# Nanobody mutants against a Myxococcus AMIN domain-containing protein

The target was an AMIN domain-containing protein from Myxococcus.

Target sequence: MEPSRQGGASSDVTVSSRRKTLTLVGFQPQASASRVFVRTNEPVSYSVSEQGRVVVLELENTRVDSSNNTLPLDTSFFASPVLRVDPSASGRDVRITIQLRQATPFQARQEGNVISLDFQRTGR

Starting nanobody, numbered sequentially along the chain: QVQLVETGGGLVQAGGSLRLSCVASGGTSSIKVTGWFRQAPGKERDFVAGIILSSGDTYYQDSVKGRFTISRDNAKNTVYLQMNSLKPEDTAVYYCKAGSGGTSYGGRETNVWGRGTLVTVSS

Predicted structure:
């Protein structure tokens, strides 16, 4: 089964040809959803793919600003579908691998320098 | 460096109560979040409850909400799980886990788990 992809930058966002820098990877647990978010120094083009319990966010033409931003986040301490967020360098890109307890619907949004994926909390 | 030791497991009748303790030692100032997990025979290890040590914010699996309470005593480097109204389905080995570092919730991935304590709930 081939993974599905969703790419984009909004019409309000101009993406330059310069190499960008990932500056932050974060996670926010919420009552009805869980947010994985990334911040860059400039808006970036991105794509999202999904296969089974794994969601991959790819940031194009982006490097990591420090080794601290490649350390995984262990998000398993919450009532959340998100278990782990693992940023890594991938050629000229950054790949953010998101491990889930189970396949979970999500919405991806970009607002300027921040890309967020909101995972719906499902069931009990 | 960091070590976790669970105590308080045992055999209890349905409807009873137990209190588990997770005592941390070593480089404990790096611990930001602690949680309880459980593994019944033949099943995957499953989340039970979590607590952010600085704020005291707590999170619970739906099946235990209202019956179990996670709490902490930061002066003793200890996190507790008070388990009330126990059911046979709560039978499992209970593990504590610690997270450290990071710039956001969840902490950095670590391999710091306790050895576990067995809870058996008889009908």
């Amino acid at each position: 089964m081939e993974p599905s992809r969703q790419g984009g930058a909004s019409s309000d966002v101009t993406v330059s040809s310069r190499r960008k820098t990932l500056t932050l990877v974060g996670f926010q647990p919420q009552a009805s959803a869980s947010r994985v978010f990334v911040r860059t120094n400039e808006p970036v083009s991105y794509s999202v793919s999904e296969q089974g319990r794994v969601v991959v966010l790819e940031l194009e033409n982006t490097r990591v600003d420090s080794s601290n931003n490649t350390l995984p986040l262990d998000t398993s301490f919450f009532a959340s579908p998100v278990l782990r967020v693992d940023p890594s360098a991938s050629g000229r890109d950054v790949r953010i691998t998101i491990q889930l307890r189970q396949a979970t619907p999500f919405q991806a949004r970009q607002e300027g320098n921040v890309i967020s994926l909101d995972f719906q909390r499902t069931g009990r | 460096q960091v070590q976790l030791v669970e105590t308080g497991g045992g055999l209890v009748q349905a409807g009873g109560s137990l209190r588990l303790s997770c005592v941390a030692s070593g480089g404990t100032s790096s611990i930001k979040v602690t949680g309880w997990f459980r593994q019944a025979p033949g099943k995957e290890r499953d989340f039970v409850a979590g607590i952010i040590l600085s704020s005291g914010d707590t999170y619970y699996q739906d099946s235990v909400k209202g019956r179990f309470t996670i709490s902490r005593d930061n002066a003793k480097n200890t996190v507790y799980l008070q388990m009330n109204s126990l059911k046979p389905e709560d039978t499992a080995v209970y593990y504590c886990k610690a997270g450290s570092g990071g710039t956001s919730y969840g902490g950095r991935e670590t391999n710091v788990w306790g050895r576990g304590t067995l809870v058996t709930v008889s009908s």

All structures and binding effects described here were computed rather than measured, so even the plausible ones remain predictions.

## S104P

Ser104, in the binder's CDR3 loop, grazed target Val25, Gly26, Phe27 and Leu73. Proline left predicted binding essentially unchanged, and the starting design remained the baseline. Pro104 made similarly faint contacts, suggesting that neither the hydroxyl nor backbone flexibility mattered much here.

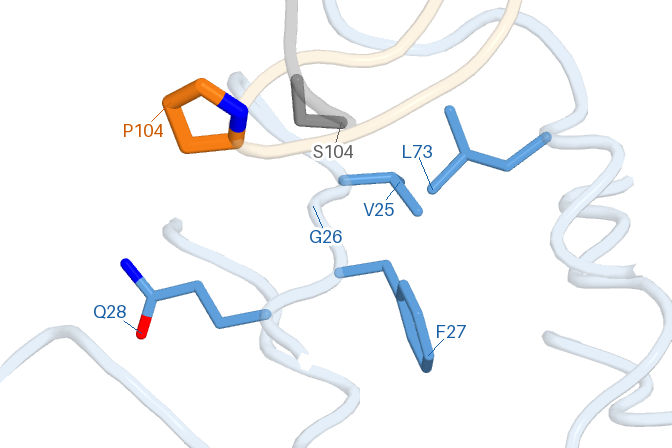
S104P near target Val25 to Gln28 and Leu73, with the old side chain gray, the new one orange and target residues blue. Each close-up shows one of several predicted models, with close polar atoms joined by dashes; the description keeps to bonds found in a majority of the models.

## G35F

Gly35, in CDR1, lay in faint contact with target Phe77. The calculation strongly disfavored phenylalanine, and the mutant was dropped. No reliable complex emerged, possibly because the new ring claimed space that the target's Phe77 needed.

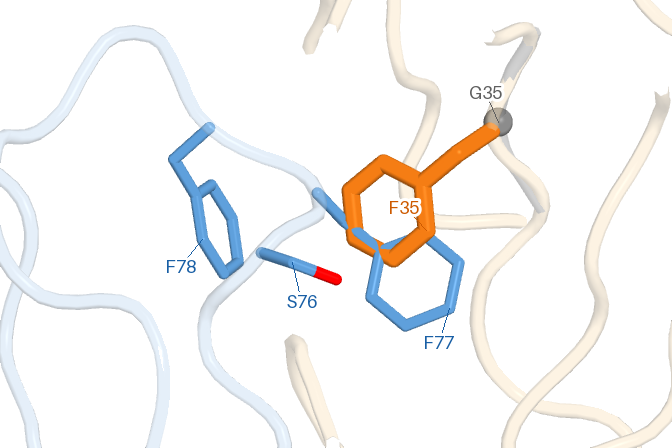
G35F overlaid on the baseline pose, with target Ser76, Phe77 and Phe78.

## G107R

Gly107, in CDR3, brushed target Pro72 and Leu73. With arginine, binding was predicted to be about the same, so the baseline stood. Arg107 rested against target Asn68, and binder Gly102 and Asn111 gained hydrogen bonds to target Asp74. Why these additions brought no benefit was unclear.

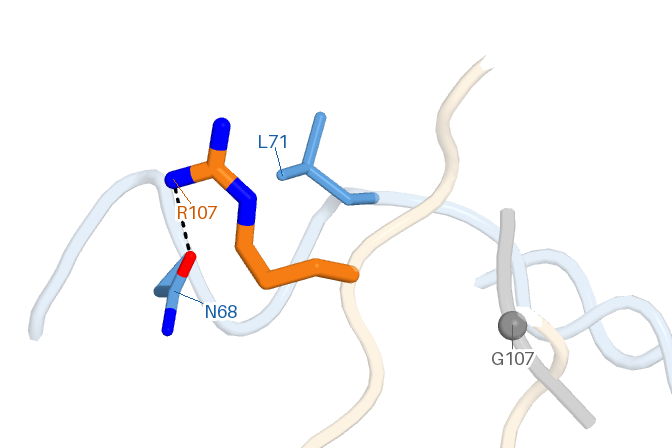
G107R with target Asn68 and Leu71, the old binder overlaid on the new pose.

## G107I

Isoleucine replaced the same glycine beside target Pro72 and Leu73. This mutant was predicted to bind better and became the baseline. The pose shifted: Ile107 formed a backbone hydrogen bond with target Asp74, while binder Tyr105 formed one with target Phe27 and also contacted target Phe37. The branched side chain may have restricted the loop to a shape suited to this backbone pairing.

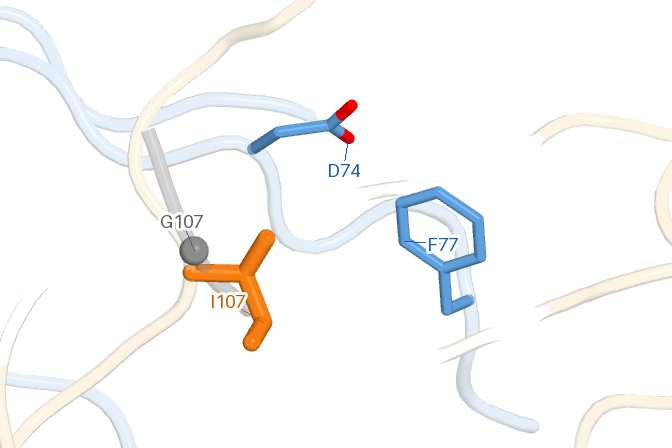
G107I with target Asp74 and Phe77.

## G99A+E109D

In CDR3, Gly99 skimmed target Phe77, while Glu109 lay against target Asp74 and formed a salt bridge with target Arg84. The pair gave a predicted loss and was not kept. Ala99 packed against Phe77 and binder Ile107 reached target Phe78, but the shorter Asp109 only grazed target Pro72. Losing its predecessor's contacts may have outweighed the added packing, although the two mutations were not separated.

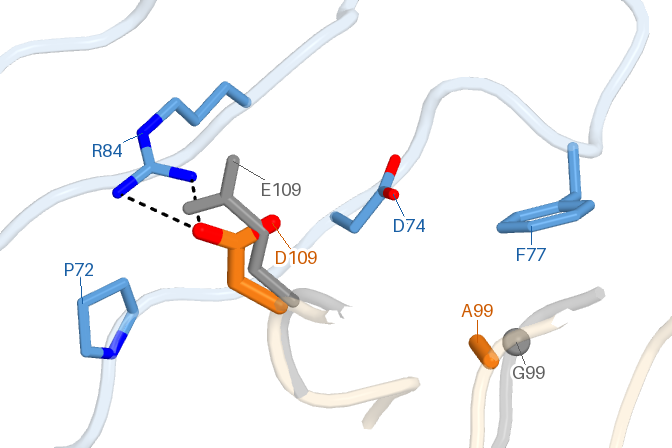
G99A+E109D with target Pro72, Asp74, Phe77 and Arg84.

## R108P

Arg108, in CDR3, hydrogen-bonded to the backbone of target Asn68, Asn69 and Leu71 and lay against Asn69, Leu71 and Leu73. Proline was inferior by the score, leaving the baseline in place. Pro108 scarcely reached target Asp74, and binder Tyr105 lost its contacts with target Leu24 and Phe27. In this loop context, proline apparently offered little to replace the arginine's network.

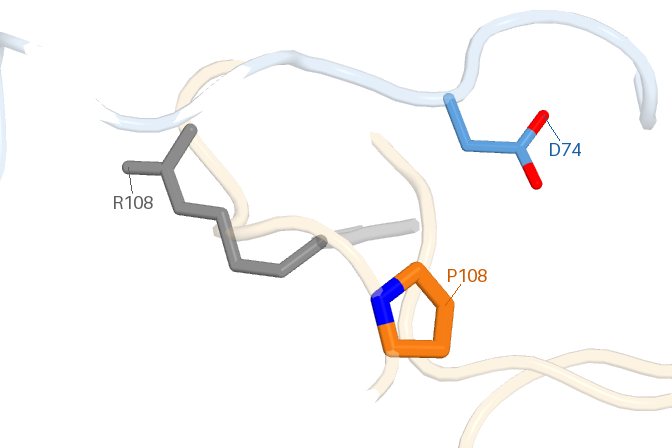
R108P with target Asp74, the old binder overlaid on the new pose.

## G35Q+T103P

Gly35 was close to target Phe77, and Thr103 in CDR3 lightly touched target Asn69. The double mutant was predicted to bind much worse and was discarded. It had no dependable pose. Crowding at position 35 would be consistent with G35F, but proline could also have distorted CDR3.

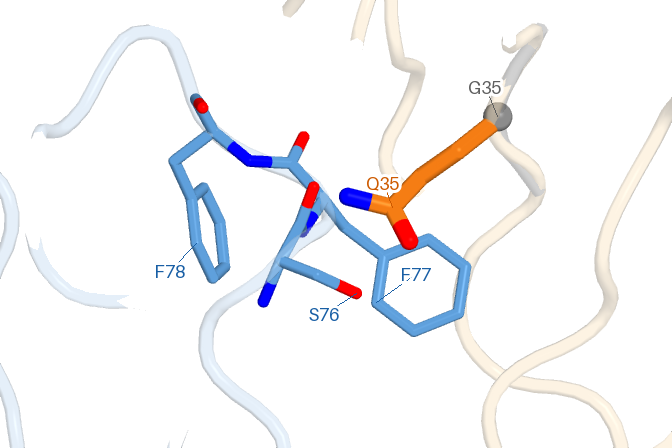
G35Q overlaid on the baseline pose, with target Ser76, Phe77 and Phe78.

## E109V

Glu109 paired with target Arg84 but also sat against the like-charged target Asp74. The calculation favored valine, making G107I+E109V the baseline. Val109 packed against target Pro72, Leu73, Asp74 and Arg84. The salt bridge was thus dispensable, perhaps because a compact nonpolar group fitted this surface and removed a negative charge from beside Asp74.

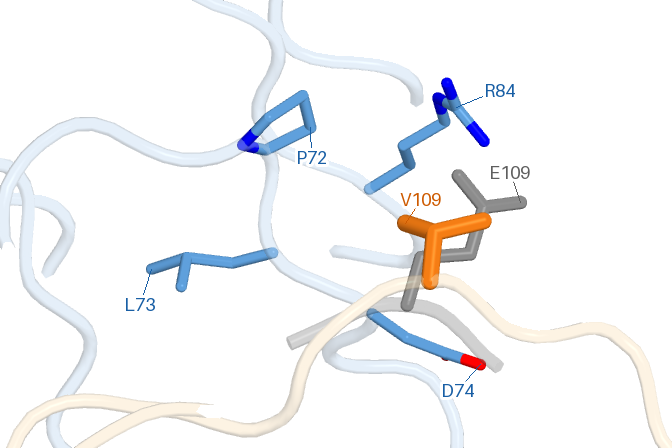
E109V with target Pro72, Leu73, Asp74 and Arg84.

## G106K

Gly106, in CDR3, made only glancing contact with target Leu73. Lysine produced a large predicted loss and was not retained. Lys106 merely brushed target Leu24, Val25 and Leu73. Binder Thr103 lost target Asn68, and binder Tyr105 lost target Leu24 and Phe27, suggesting that the loop's shape depended on glycine's small size or backbone freedom.

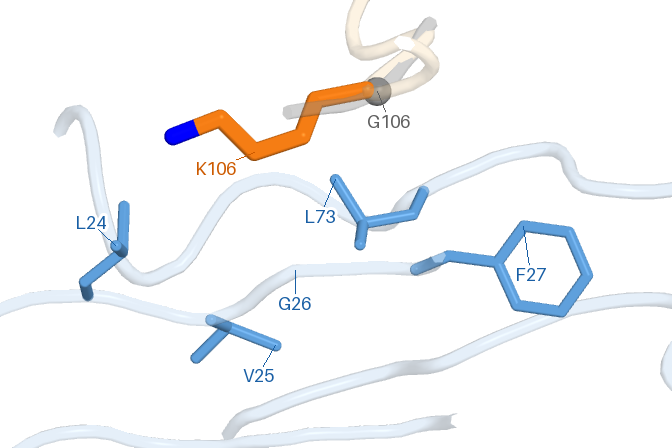
G106K with target Leu24 to Phe27 and Leu73.

## G35S+Y59L

Gly35 bordered target Phe77, while Tyr59 in CDR2 packed against target Pro29 and Phe78. This combination was far inferior by the score and was set aside. No credible pose was found. Even serine may have been too large at 35, or leucine may have been a poor substitute for the flat ring at 59.

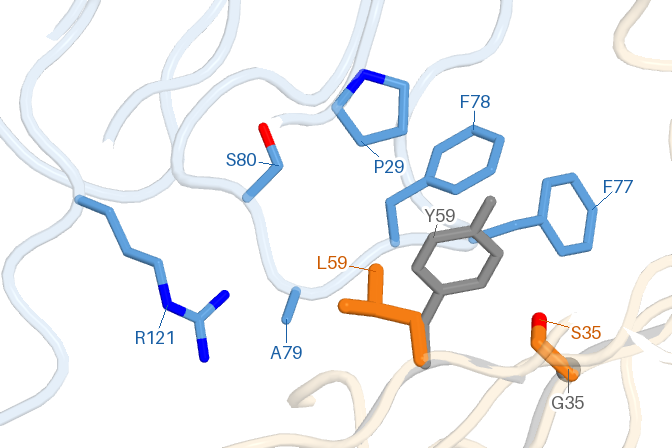
G35S+Y59L overlaid on the baseline pose, with target Pro29, Phe77 to Ser80 and Arg121.

## Y59R+A98S

Tyr59, against target Pro29 and Phe78, was mutated together with Ala98, a CDR3 residue at the fringe of target Phe77. The calculation heavily disfavored the pair, and the baseline was unchanged. The pose was again uncertain. Both mutations added polarity near the target's phenylalanines, a plausible cost that could not be assigned to either alone.

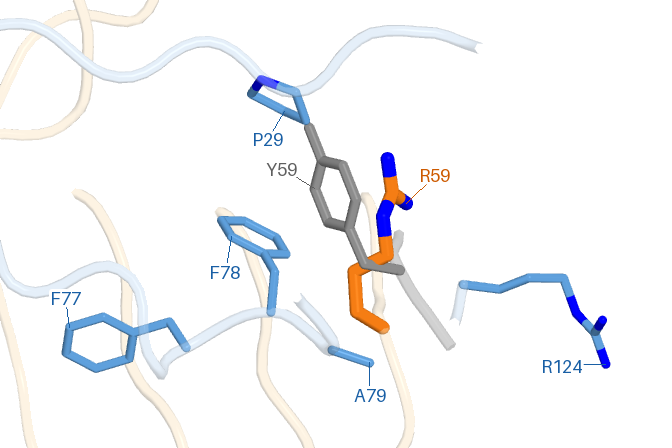
Y59R with target Pro29, Phe77 to Ala79 and Arg124.

## T103Q+R108P

In the current baseline, Thr103 rested on target Asn68 and Arg108 on target Leu71. The two mutations gave a predicted gain, and both joined G107I and E109V in the baseline.

Gln103 kept the Asn68 contact. Pro108 packed against target Asp74 and Phe77 and, through its carbonyl, took over the backbone hydrogen bond to Asp74 from binder Ile107. That isoleucine now nestled against target Phe27, Leu73 and Phe78. Binder Tyr105 lost its bond to Phe27, and binder Val109 left target Pro72.

Better nonpolar packing probably outweighed these losses. Since R108P had been disfavored earlier, its effect may have depended on Val109, Gln103 or both, and Arg108 had already lost its hydrogen bonds in this baseline.

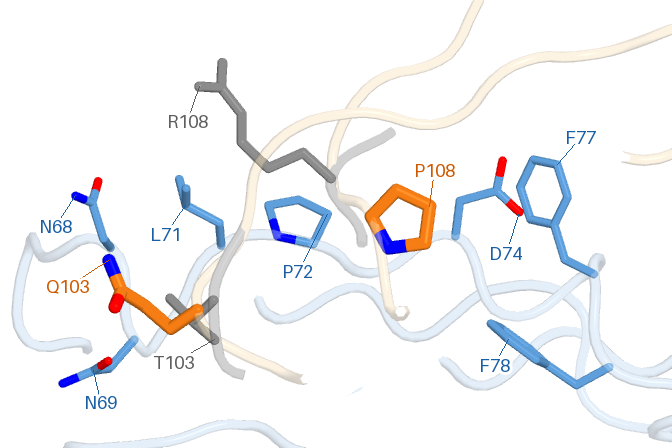
T103Q+R108P with target Asn68, Asn69, Leu71, Pro72, Asp74, Phe77 and Phe78.

## G106V

Gly106 now lay at the edge of target Phe78. With valine, the binder was predicted to bind far worse, so glycine stayed. Val106 only grazed target Leu73, while binder Gln103, Ile107 and Pro108 lost their links to target Asn68, Phe27 and Asp74, respectively. As with lysine, a side chain here seemed to disturb the surrounding loop.

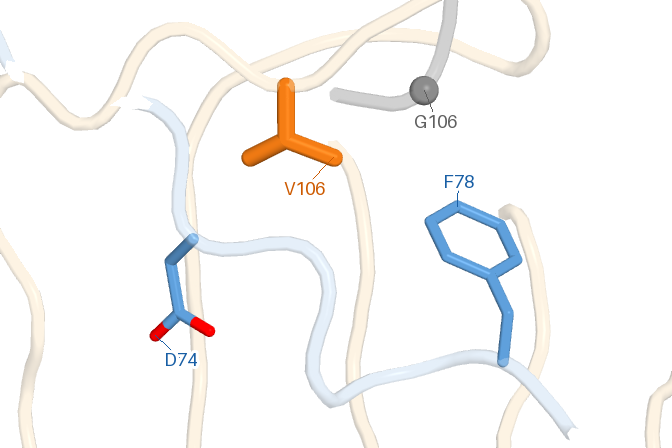
G106V with target Asp74 and Phe78, the old binder overlaid on the new pose.

## I107F

Ile107 sat among target Phe27, Leu73 and Phe78. Phenylalanine was strongly disfavored by the calculation and was not adopted. Of those three contacts it kept only Phe78, and it took the backbone bond to target Asp74 from binder Pro108, which also lost target Phe77. New backbone bonds from binder Tyr105 and Val109 did not compensate. The ring was probably the wrong shape for the space isoleucine filled.

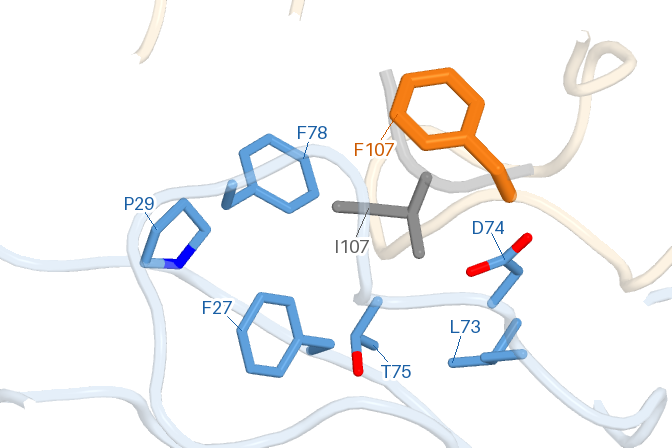
I107F with target Phe27, Pro29, Leu73 to Thr75 and Phe78.

## Y59D

Tyr59 packed against target Phe78. Aspartate caused a large predicted loss, and tyrosine was retained. Asp59 still touched Phe78, contacted and hydrogen-bonded to target Ala79, and formed a salt bridge with target Arg121. However, binder Ile107 lost target Phe27 and Leu73, and binder Pro108 lost its bond to target Asp74. The aromatic ring may have helped hold the orientation that CDR3 required.

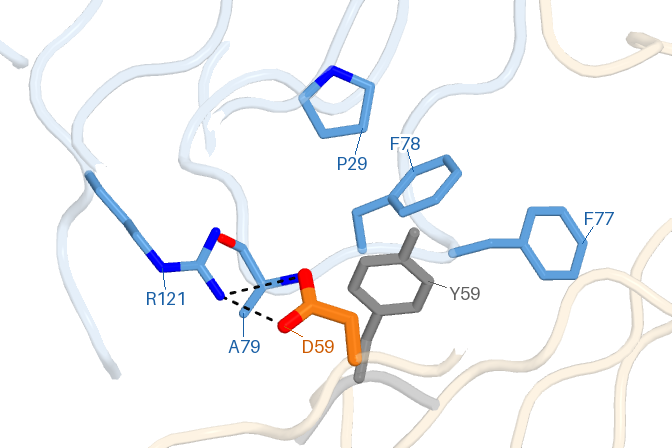
Y59D with target Pro29, Phe77 to Ala79 and Arg121.

## V109M

Val109 was in contact with target Leu71. Methionine proved markedly inferior by the score and was not carried forward. Met109 reached target Pro72, Asp74 and Arg84, but binder Gln103 lost target Asn68 and binder Ile107 lost target Phe27 and Leu73. The longer side chain likely pulled the loop out of place, so nonpolar character alone seemed insufficient.

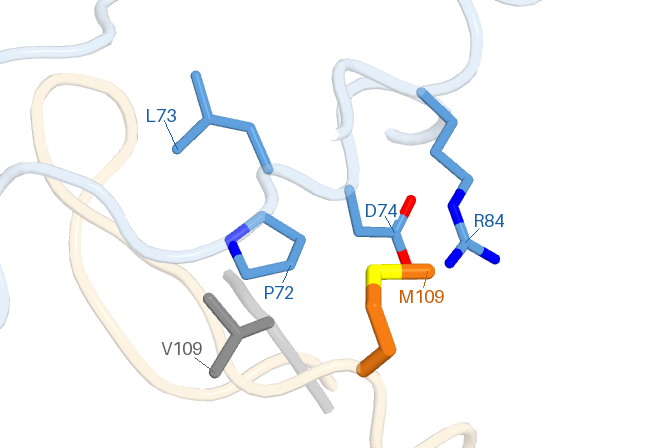
V109M with target Pro72, Leu73, Asp74 and Arg84, the old binder overlaid on the new pose.

## N111S

Asn111, in CDR3, hydrogen-bonded to target Asp74. Serine made no appreciable difference to predicted binding, and the baseline kept asparagine. Ser111 preserved the bond, while binder Val33 gained contact with target Phe78. Either small hydrogen-bond donor appeared adequate.

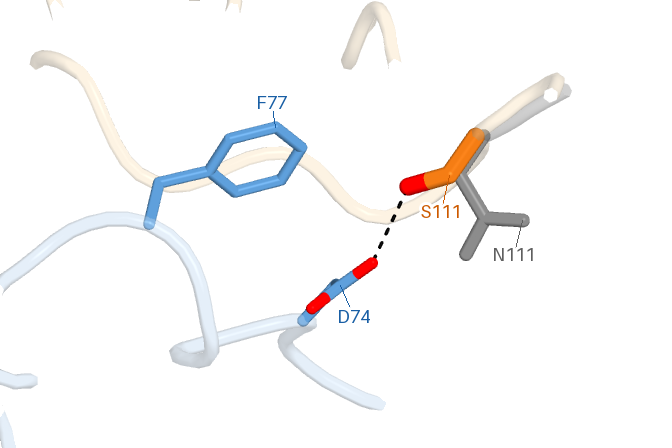
N111S with target Asp74 and Phe77.

## N111L

Leucine replaced the same asparagine, a hydrogen-bond partner of target Asp74. Predicted binding fell sharply, and the mutant was discarded. Leu111 made no stable target contact. Binder Thr110 bonded to Asp74 instead, but binder Gln103 and Val109 lost target Asn68 and Leu71. Together with N111S, this suggested that a polar side chain at 111 anchored the loop.

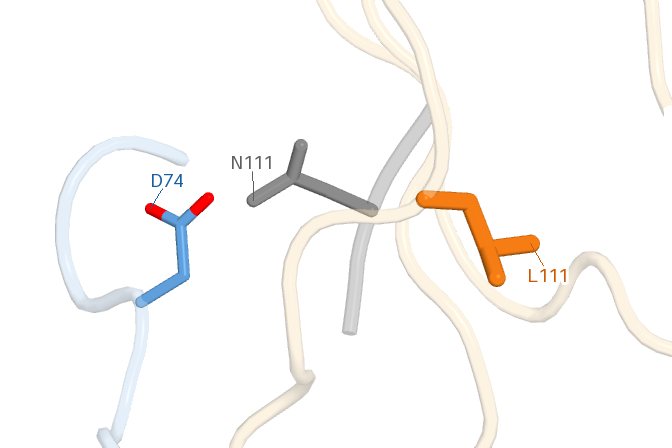
N111L with target Asp74.

## Final design and what the predictions favored

The best design carried T103Q+G107I+R108P+E109V. It was predicted to bind far better than the starting nanobody, and its modelled interface was confident.

Final sequence: QVQLVETGGGLVQAGGSLRLSCVASGGTSSIKVTGWFRQAPGKERDFVAGIILSSGDTYYQDSVKGRFTISRDNAKNTVYLQMNSLKPEDTAVYYCKAGSGGQSYGIPVTNVWGRGTLVTVSS

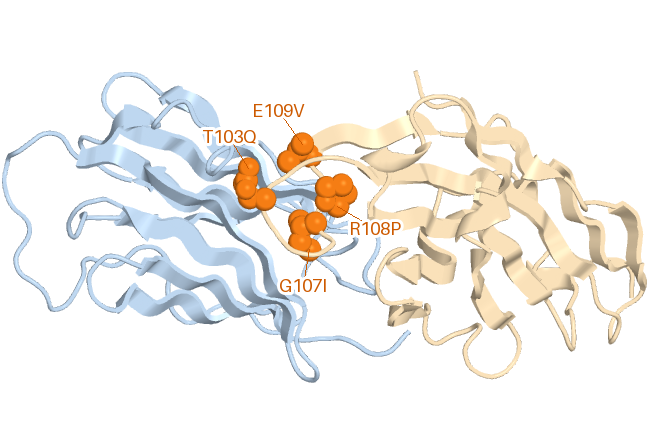
The final complex, with the target pale blue, the binder pale orange and the mutated side chains as orange spheres.

The predictions favored nonpolar and aromatic cover for target Phe77 and Phe78, supplied by binder Val33, Phe37, Phe47, Ile52 and Tyr59. In CDR3, they favored branched aliphatic residues: Ile107 against target Phe27, Leu73 and Phe78, and Val109 against target Leu71. Pro108 suited target Asp74 and Phe77, but was favored only alongside Gln103 and Val109.

Target Asp74 was the main polar anchor, engaging binder Lys97, the Pro108 backbone and a small donor, asparagine or serine, at 111. Binder Glu44, Asp46 and Asp62 formed salt bridges with target Arg53, Arg101 and Arg121, respectively, though their value was not tested.

The calculation argued against replacing binder Gly35, Gly106 or Tyr59, although some of that evidence came from double mutants. It also disfavored phenylalanine at 107, methionine at 109 and leucine at 111. New salt bridges or hydrogen bonds brought no predicted gain when they came at the expense of the packing around Ile107.